# Side-chain replacements in a minibinder against a polyketide cyclase

The starting design is a 66-residue minibinder that rests its first two helices against a polyketide cyclase from Actinomycetes. All structures and binding outcomes here are computational predictions, not measured results.

Target sequence, possibly one domain of the protein: MTTLEFSDSVVVAASPEDVYAVVSDVTRTGEWSPICQECRWNEPDGGGVGSTFTGRNVTPDRTWETVSTVAAAEPGREFAWVVGDNFVRWGYTLEPVDGGTRLTENWNFLPDGIALFHRKFGDSAQEQIDTRSKAALDGIPRTLAAIKRIIESES

Starting binder sequence: GLSPRQRRRVDPYINMMNDMFFGPTTVSDEEVEEFWEILSRQFPGVTYEQFRAALDEVLARRRAAQ

Along binder helix 1, R9 forms a salt bridge with the target's E43, and P12 lies against target T54. Binder Y13 and M16 cover the target surface around V67 and G84, D19 meets target W64, and M20 and F21 reach target L116. From helix 2, E34 pairs with target R119, I38 rests on target D85 and F87, and R41 forms a salt bridge with that same D85.

Each variant is made from, and compared with, the best design so far, called the working design.

## Variant 1: M16G

M16G ranks lower than the starting design. The methionine lies across target E65, T66, V67 and G84, and with glycine the model finds no reliable placement for the binder. Glycine removes the side chain and tends to loosen helices, and either effect could be responsible. M16 stays.

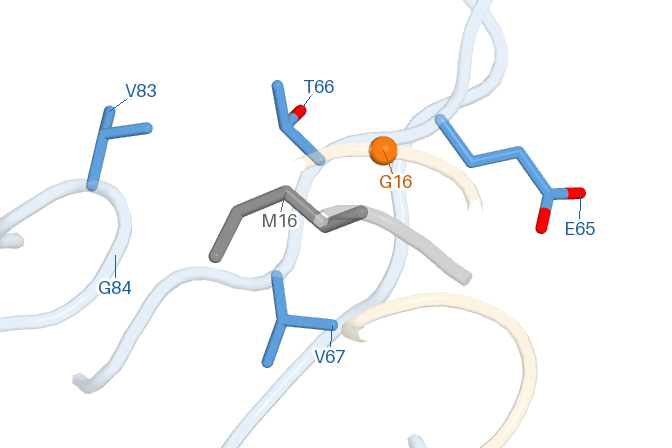
M16G near target E65, T66, V67 and G84, with the old side chain in gray, the new residue in orange and target residues in blue. Only one of the repeated predictions is pictured each time, with dashes for its possible hydrogen bonds; the text counts only contacts that most of the models share.

## Variant 2: F21K

With F21K, predicted binding is weaker. The phenylalanine touches target L116, whereas the lysine variant has no dependable bound arrangement. A positive charge is probably unwelcome beside a leucine and near the target's own R119 and K120. The replacement is dropped.

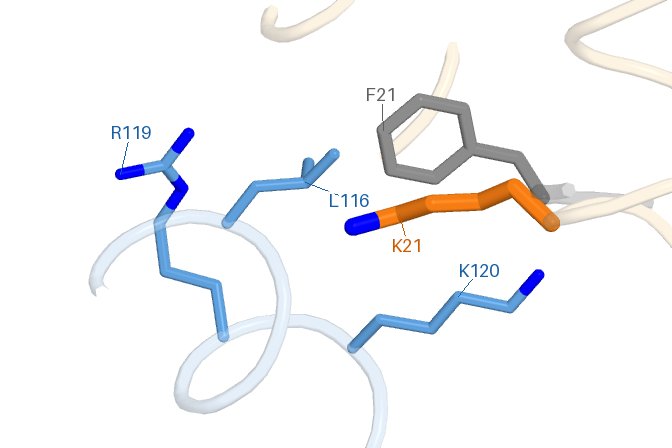
F21K laid onto the earlier design's pose, beside target L116, R119 and K120.

## Variant 3: M20Q

M20Q is predicted to bind more tightly and becomes the working design. Where methionine leans on target L116, glutamine lies against target W64 and hydrogen-bonds to R132, a natural partner for its amide. Binder F21 gains target F117 and F121, and binder E31 pairs with target K120, although binder I38 loses target F87. The benefit may come from this wider resettling as well as from the hydrogen bond.

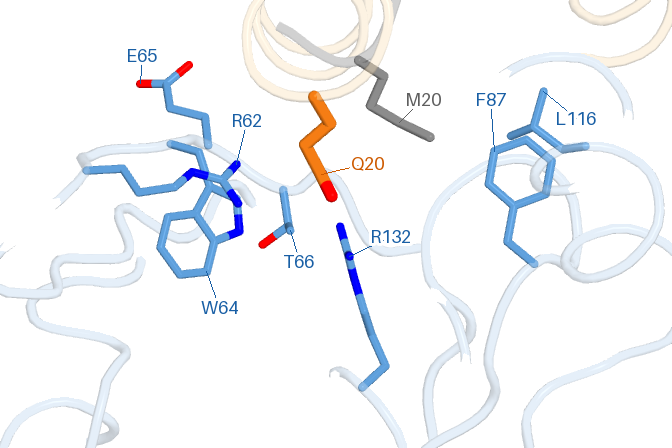
M20Q among target residues including W64, L116 and R132.

## Variant 4: M16Y

By the model, M16Y makes the working design far less likely to bind. Methionine fits against target E65, T66, V67 and G84, but with tyrosine the binder's position becomes uncertain. A rigid ring may be hard to accommodate among the current neighboring side chains. The working design keeps M16.

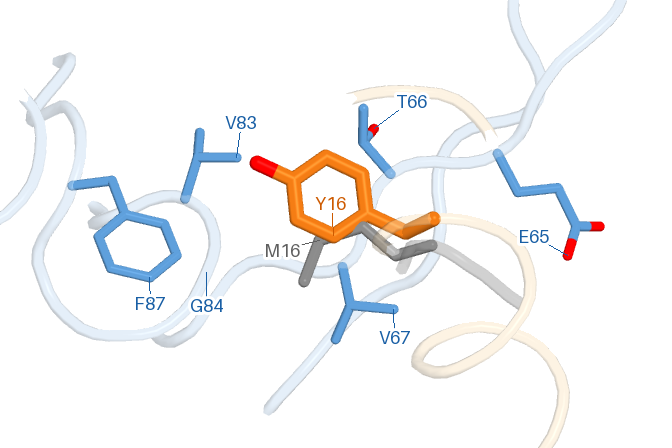
M16Y beside target E65, T66, V67, V83, G84 and F87.

## Variant 5: Y13F

Y13F ranks far higher and is carried forward, giving M20Q+Y13F. The ring still covers target V67 and G84, but without the hydroxyl it loses a hydrogen bond to the backbone of target D85. Binder M17 now reaches target F87, while binder D19 and Q20 leave target W64, and D19 loses a hydrogen bond to the target's E65 backbone.

A buried hydroxyl must give up its bonds to water, so perhaps this one costs more than it returns, or holds the helix in a less favorable position.

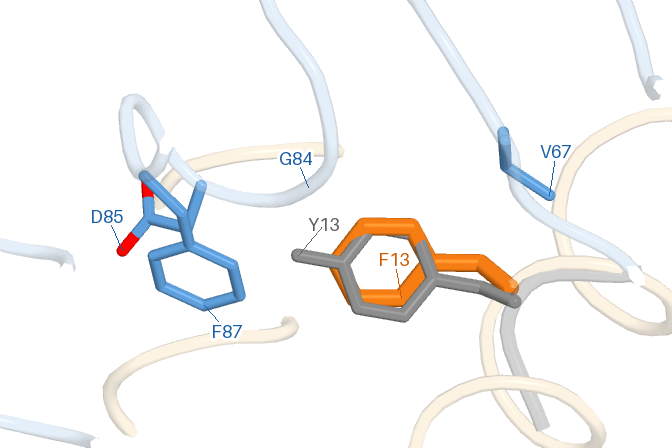
Y13F with target V67, G84, D85 and F87.

## Variant 6: F22Y

Predicted binding is about the same with F22Y, so F22 stays. Either ring at this binder loop position lies against target K120. Binder D19 regains its hydrogen bond to the target's E65 backbone and binder Q20 returns to target W64, without a net benefit. The added hydroxyl appears to be simply tolerated.

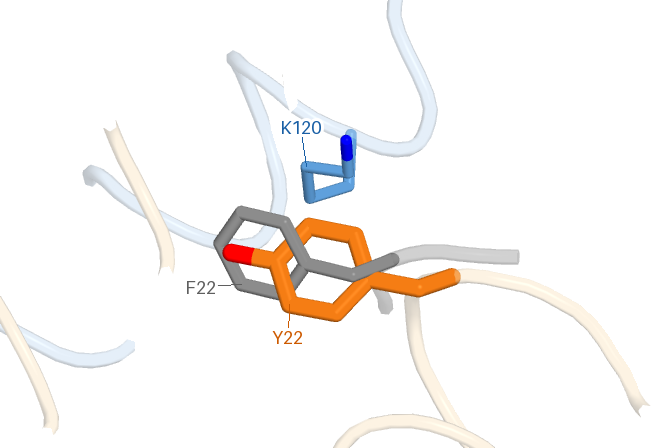
F22Y next to target K120.

## Variant 7: R9I

R9I is predicted to bind far more weakly and is set aside. Arginine lies along target E43 and forms a salt bridge with it, while the shorter, uncharged isoleucine touches target N42 instead. Binder N15 gains a hydrogen bond to target E65 and binder D19 meets target W64, but these apparently cannot make up for the lost charge pair.

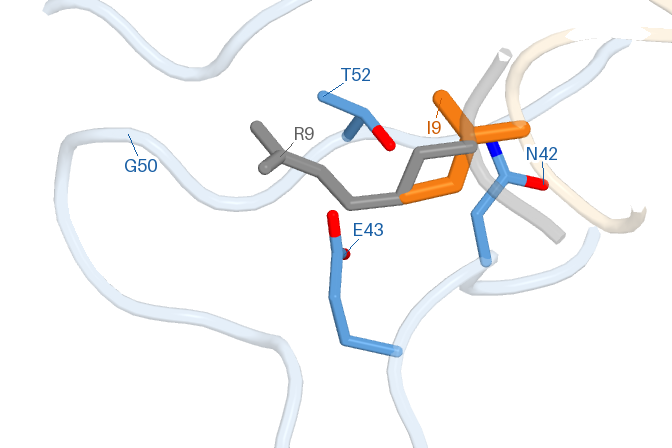
R9I near target N42, E43, G50 and T52.

## Variant 8: M16Y

Made on M20Q+Y13F, M16Y ranks higher and joins the working design. Methionine here touches target T66 and V67. Tyrosine keeps both and extends to G84, and binder F21 gains target F87.

The same replacement ranks far lower in variant 4, and the two backgrounds differ only by Y13F. Binder positions 13 and 16 are about one helical turn apart, so removing one hydroxyl may let the neighboring ring settle. The outcome of a replacement depends on its surroundings.

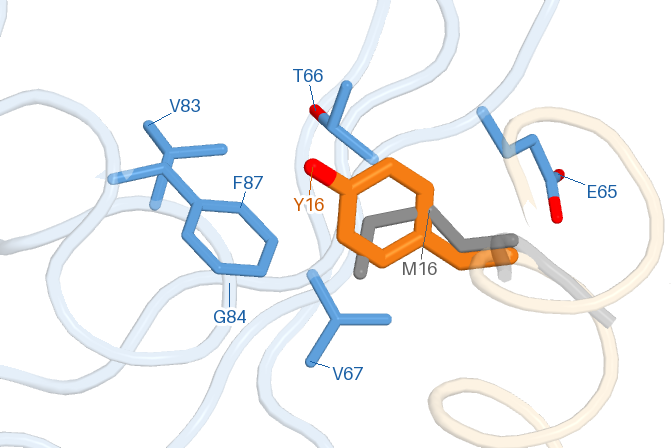
M16Y with target residues including T66, V67, G84 and F87.

## Variant 9: Q20M

Restoring methionine with Q20M makes predicted binding far weaker, so Q20 is retained. Glutamine by now only grazes target R62, W64, F121 and R132. Methionine goes back to target L116, and binder F21 loses target F87, F117 and F121. Together with variant 3, this suggests that glutamine helps largely by letting F21 sit among those aromatic rings.

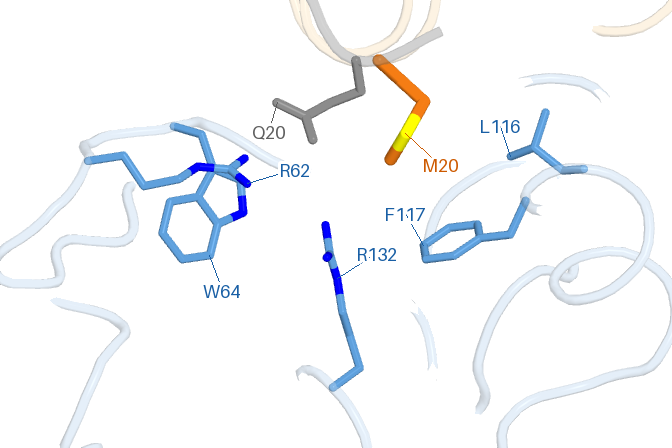
Q20M amid target R62, W64, L116, F117 and R132.

## Variant 10: F21V

F21V ranks far below the working design and is not kept. Phenylalanine nestles among target F87, L116, F117, K120 and F121, of which valine reaches only L116. Target K120 gains a hydrogen bond to the binder's Q20 backbone but loses its contact with binder F22 and its salt bridges to E31 and E34. Valine seems too small to fill the site and keep its neighbors in place.

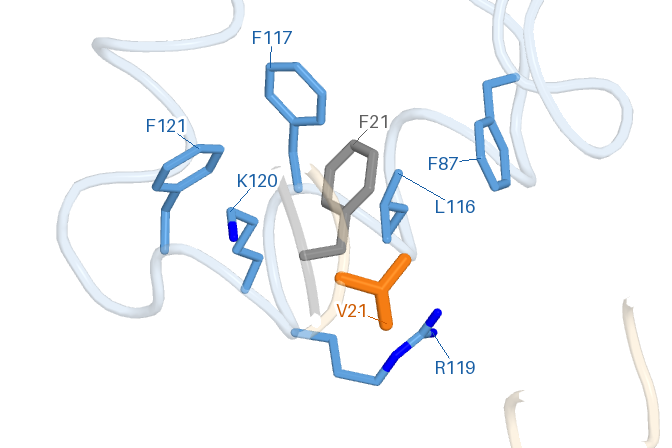
F21V with target F87, L116, F117, K120 and F121.

## Variant 11: R5K

R5K leaves the ranking essentially unchanged. Early in helix 1, the arginine only brushes target P44 and D45, and lysine makes no consistent contact. With the charge preserved, there is probably little to lose at this edge of the interface. The working design keeps R5.

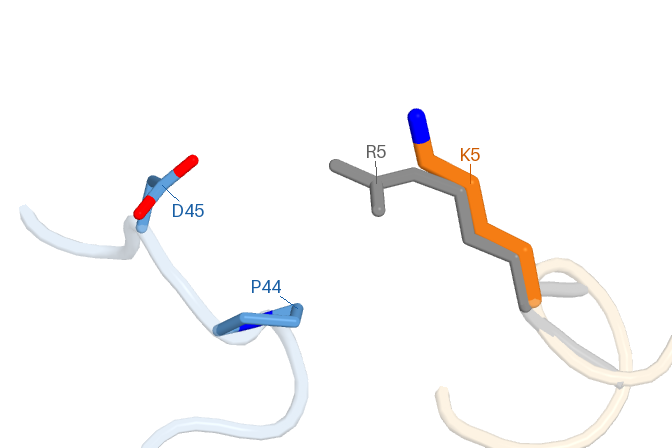
R5K near target P44 and D45.

## Variant 12: I38N

The I38N variant is far less likely to bind, by the model, and is discarded. Isoleucine on helix 2 rests against target D85, and with asparagine no convincing complex emerges. That contact alone hardly explains so large a drop. The hydrophobic side chain may also help hold the binder's helices together.

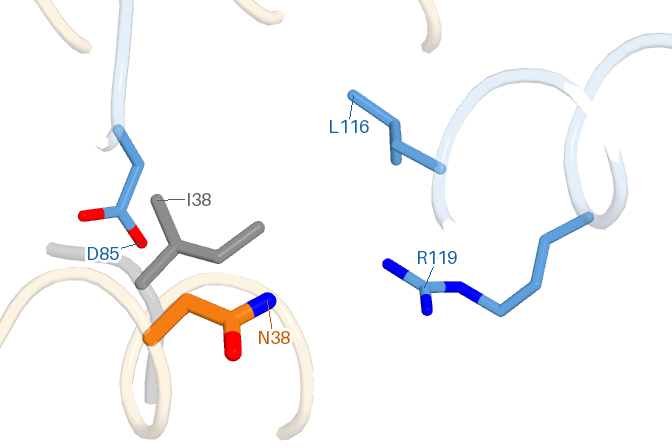
I38N beside target D85, L116 and R119.

## Variant 13: P12G

Predicted binding is far weaker with P12G, so P12 remains. Proline makes only glancing contact with target N42, T54 and V67, yet the glycine variant cannot be placed reliably. The contacts do not account for this. Exchanging the most constrained residue for the most flexible may alter the shape of helix 1.

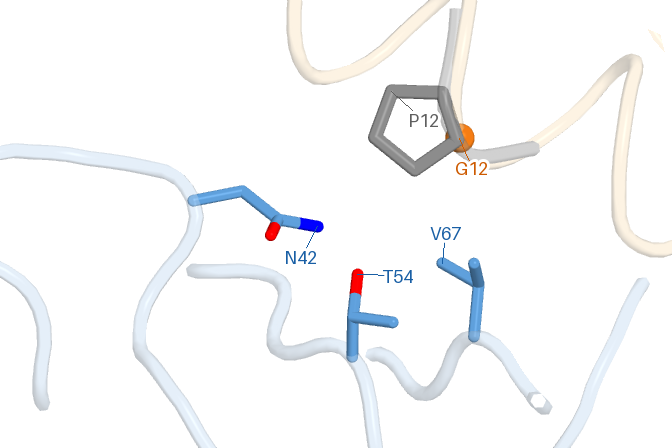
P12G overlaid on the earlier design's pose, with target N42, T54 and V67.

## Variant 14: E31D

E31D ranks about level with the working design, which retains E31. Glutamate and the shorter aspartate both form a salt bridge from helix 2 to target K120, suggesting that the exact reach of the acidic side chain matters little here.

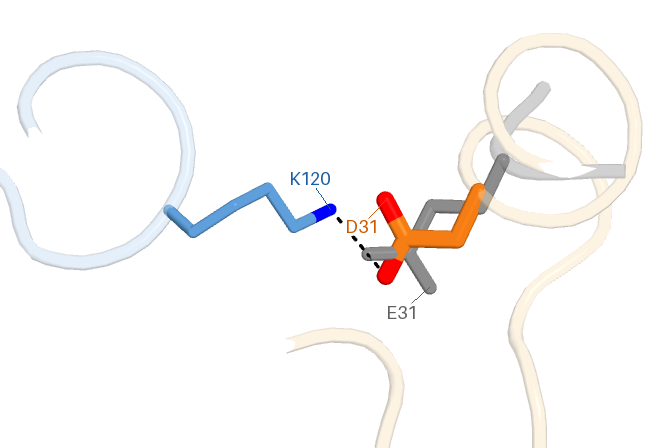
E31D next to target K120.

## Variant 15: Y16K

Y16K is predicted to bind much more weakly. Tyrosine covers target T66, V67 and G84, while lysine leaves the model unsure where the binder sits. Burying a charge on this uncharged patch is probably costly, and a slender chain offers less surface than a ring. Y16 stays.

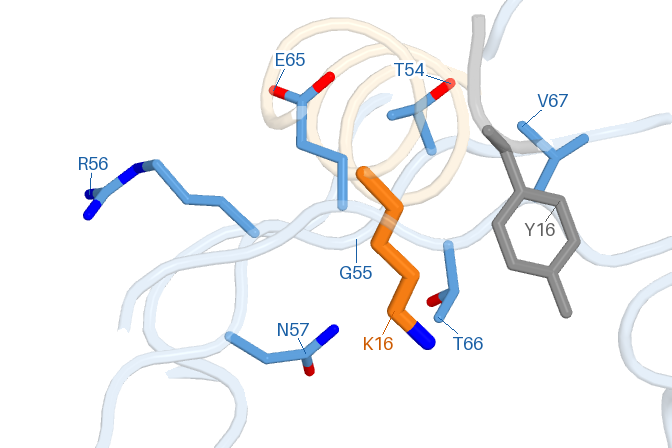
Y16K laid onto the earlier design's pose, near target residues including R56, E65, T66 and V67.

## Variant 16: F21E

With F21E, the design ranks far lower, and the replacement is dropped. The ring's fit among target F87, F117 and F121 gives way to an uncertain binding position. Although glutamate could in principle pair with target K120, the surrounding hydrophobic side chains likely make a poor home for its charge.

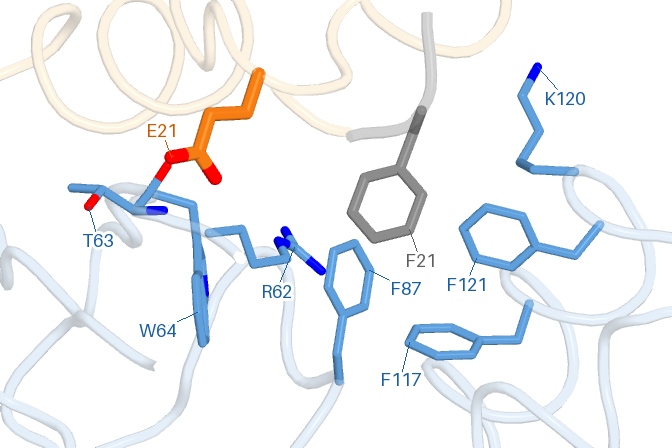
F21E overlaid on the earlier design's pose, with target residues including F87, F117, K120 and F121.

## Variant 17: F21Q

The model rates F21Q far less likely to bind, so F21 is retained. Phenylalanine occupies the target's aromatic cluster beside L116, whereas glutamine yields no trustworthy placement. Since glutamine is neutral, charge alone cannot explain the results at this position. Lysine, valine, glutamate and glutamine together point to a need for a large hydrophobic side chain.

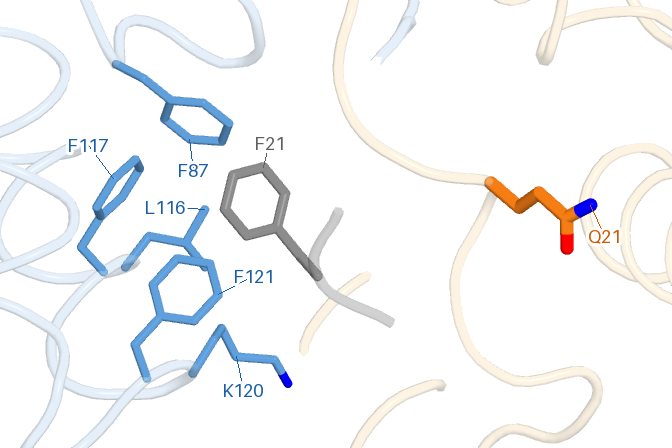
F21Q laid onto the earlier design's pose, among target F87, L116, F117, K120 and F121.

## Variant 18: F22A

F22A gives far weaker predicted binding and is not adopted. Phenylalanine lies against target K120, while alanine has no lasting contact. Helix 1 also shifts its contacts: P12 gains target T54, Y16 trades target V67 for V83 and F87, M17 loses target F87, and R9 loses its hydrogen bond to the target's G50 backbone. Given that tyrosine is tolerated, a ring here probably helps steady the whole arrangement.

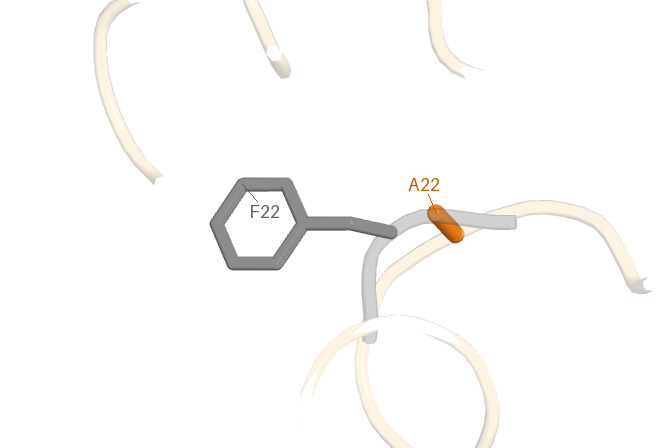
F22A with the old binder laid onto the new pose and no target residue close enough to be drawn.

## The resulting design

The best design overall is Y13F+M16Y+M20Q. It ranks far higher than the start, and its interface is predicted with confidence.

Final binder sequence: GLSPRQRRRVDPFINYMNDQFFGPTTVSDEEVEEFWEILSRQFPGVTYEQFRAALDEVLARRRAAQ

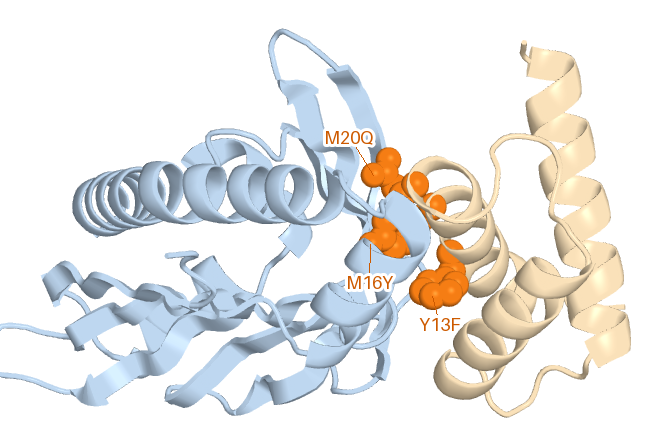
The whole final complex, with the target in pale blue, the binder in pale orange and the side chains of Y13F+M16Y+M20Q as orange spheres.

## What this target wants from a binder

The predictions favor aromatic side chains on two patches of the target. Binder F21 fills the site formed by target F87, L116, F117, K120 and F121, supported by binder M17 on target F87 and a phenylalanine or tyrosine at position 22 on target K120. Binder F13 and Y16 cover the surface around target T66, V67 and G84, with tyrosine at 16 favored only after Y13F. At position 20, glutamine is preferred to methionine, apparently because it lets F21 seat fully.

Around these patches, the modelled interface pairs opposite charges: binder R9 with target E43, an acidic residue at 31 with target K120, and binder E34 with target R119 and K120. Target D85 receives a salt bridge from binder R41 and a hydrogen bond from binder Q42. The roles of binder M17, E34, R41 and Q42 rest on contacts alone, since no variant replaces them.

The predictions disfavor small or polar side chains at binder position 21, alanine at 22, glycine or lysine at 16, tyrosines at both 13 and 16, and isoleucine in place of R9. They also favor keeping P12 and I38, which seem to matter more than their modest contacts suggest.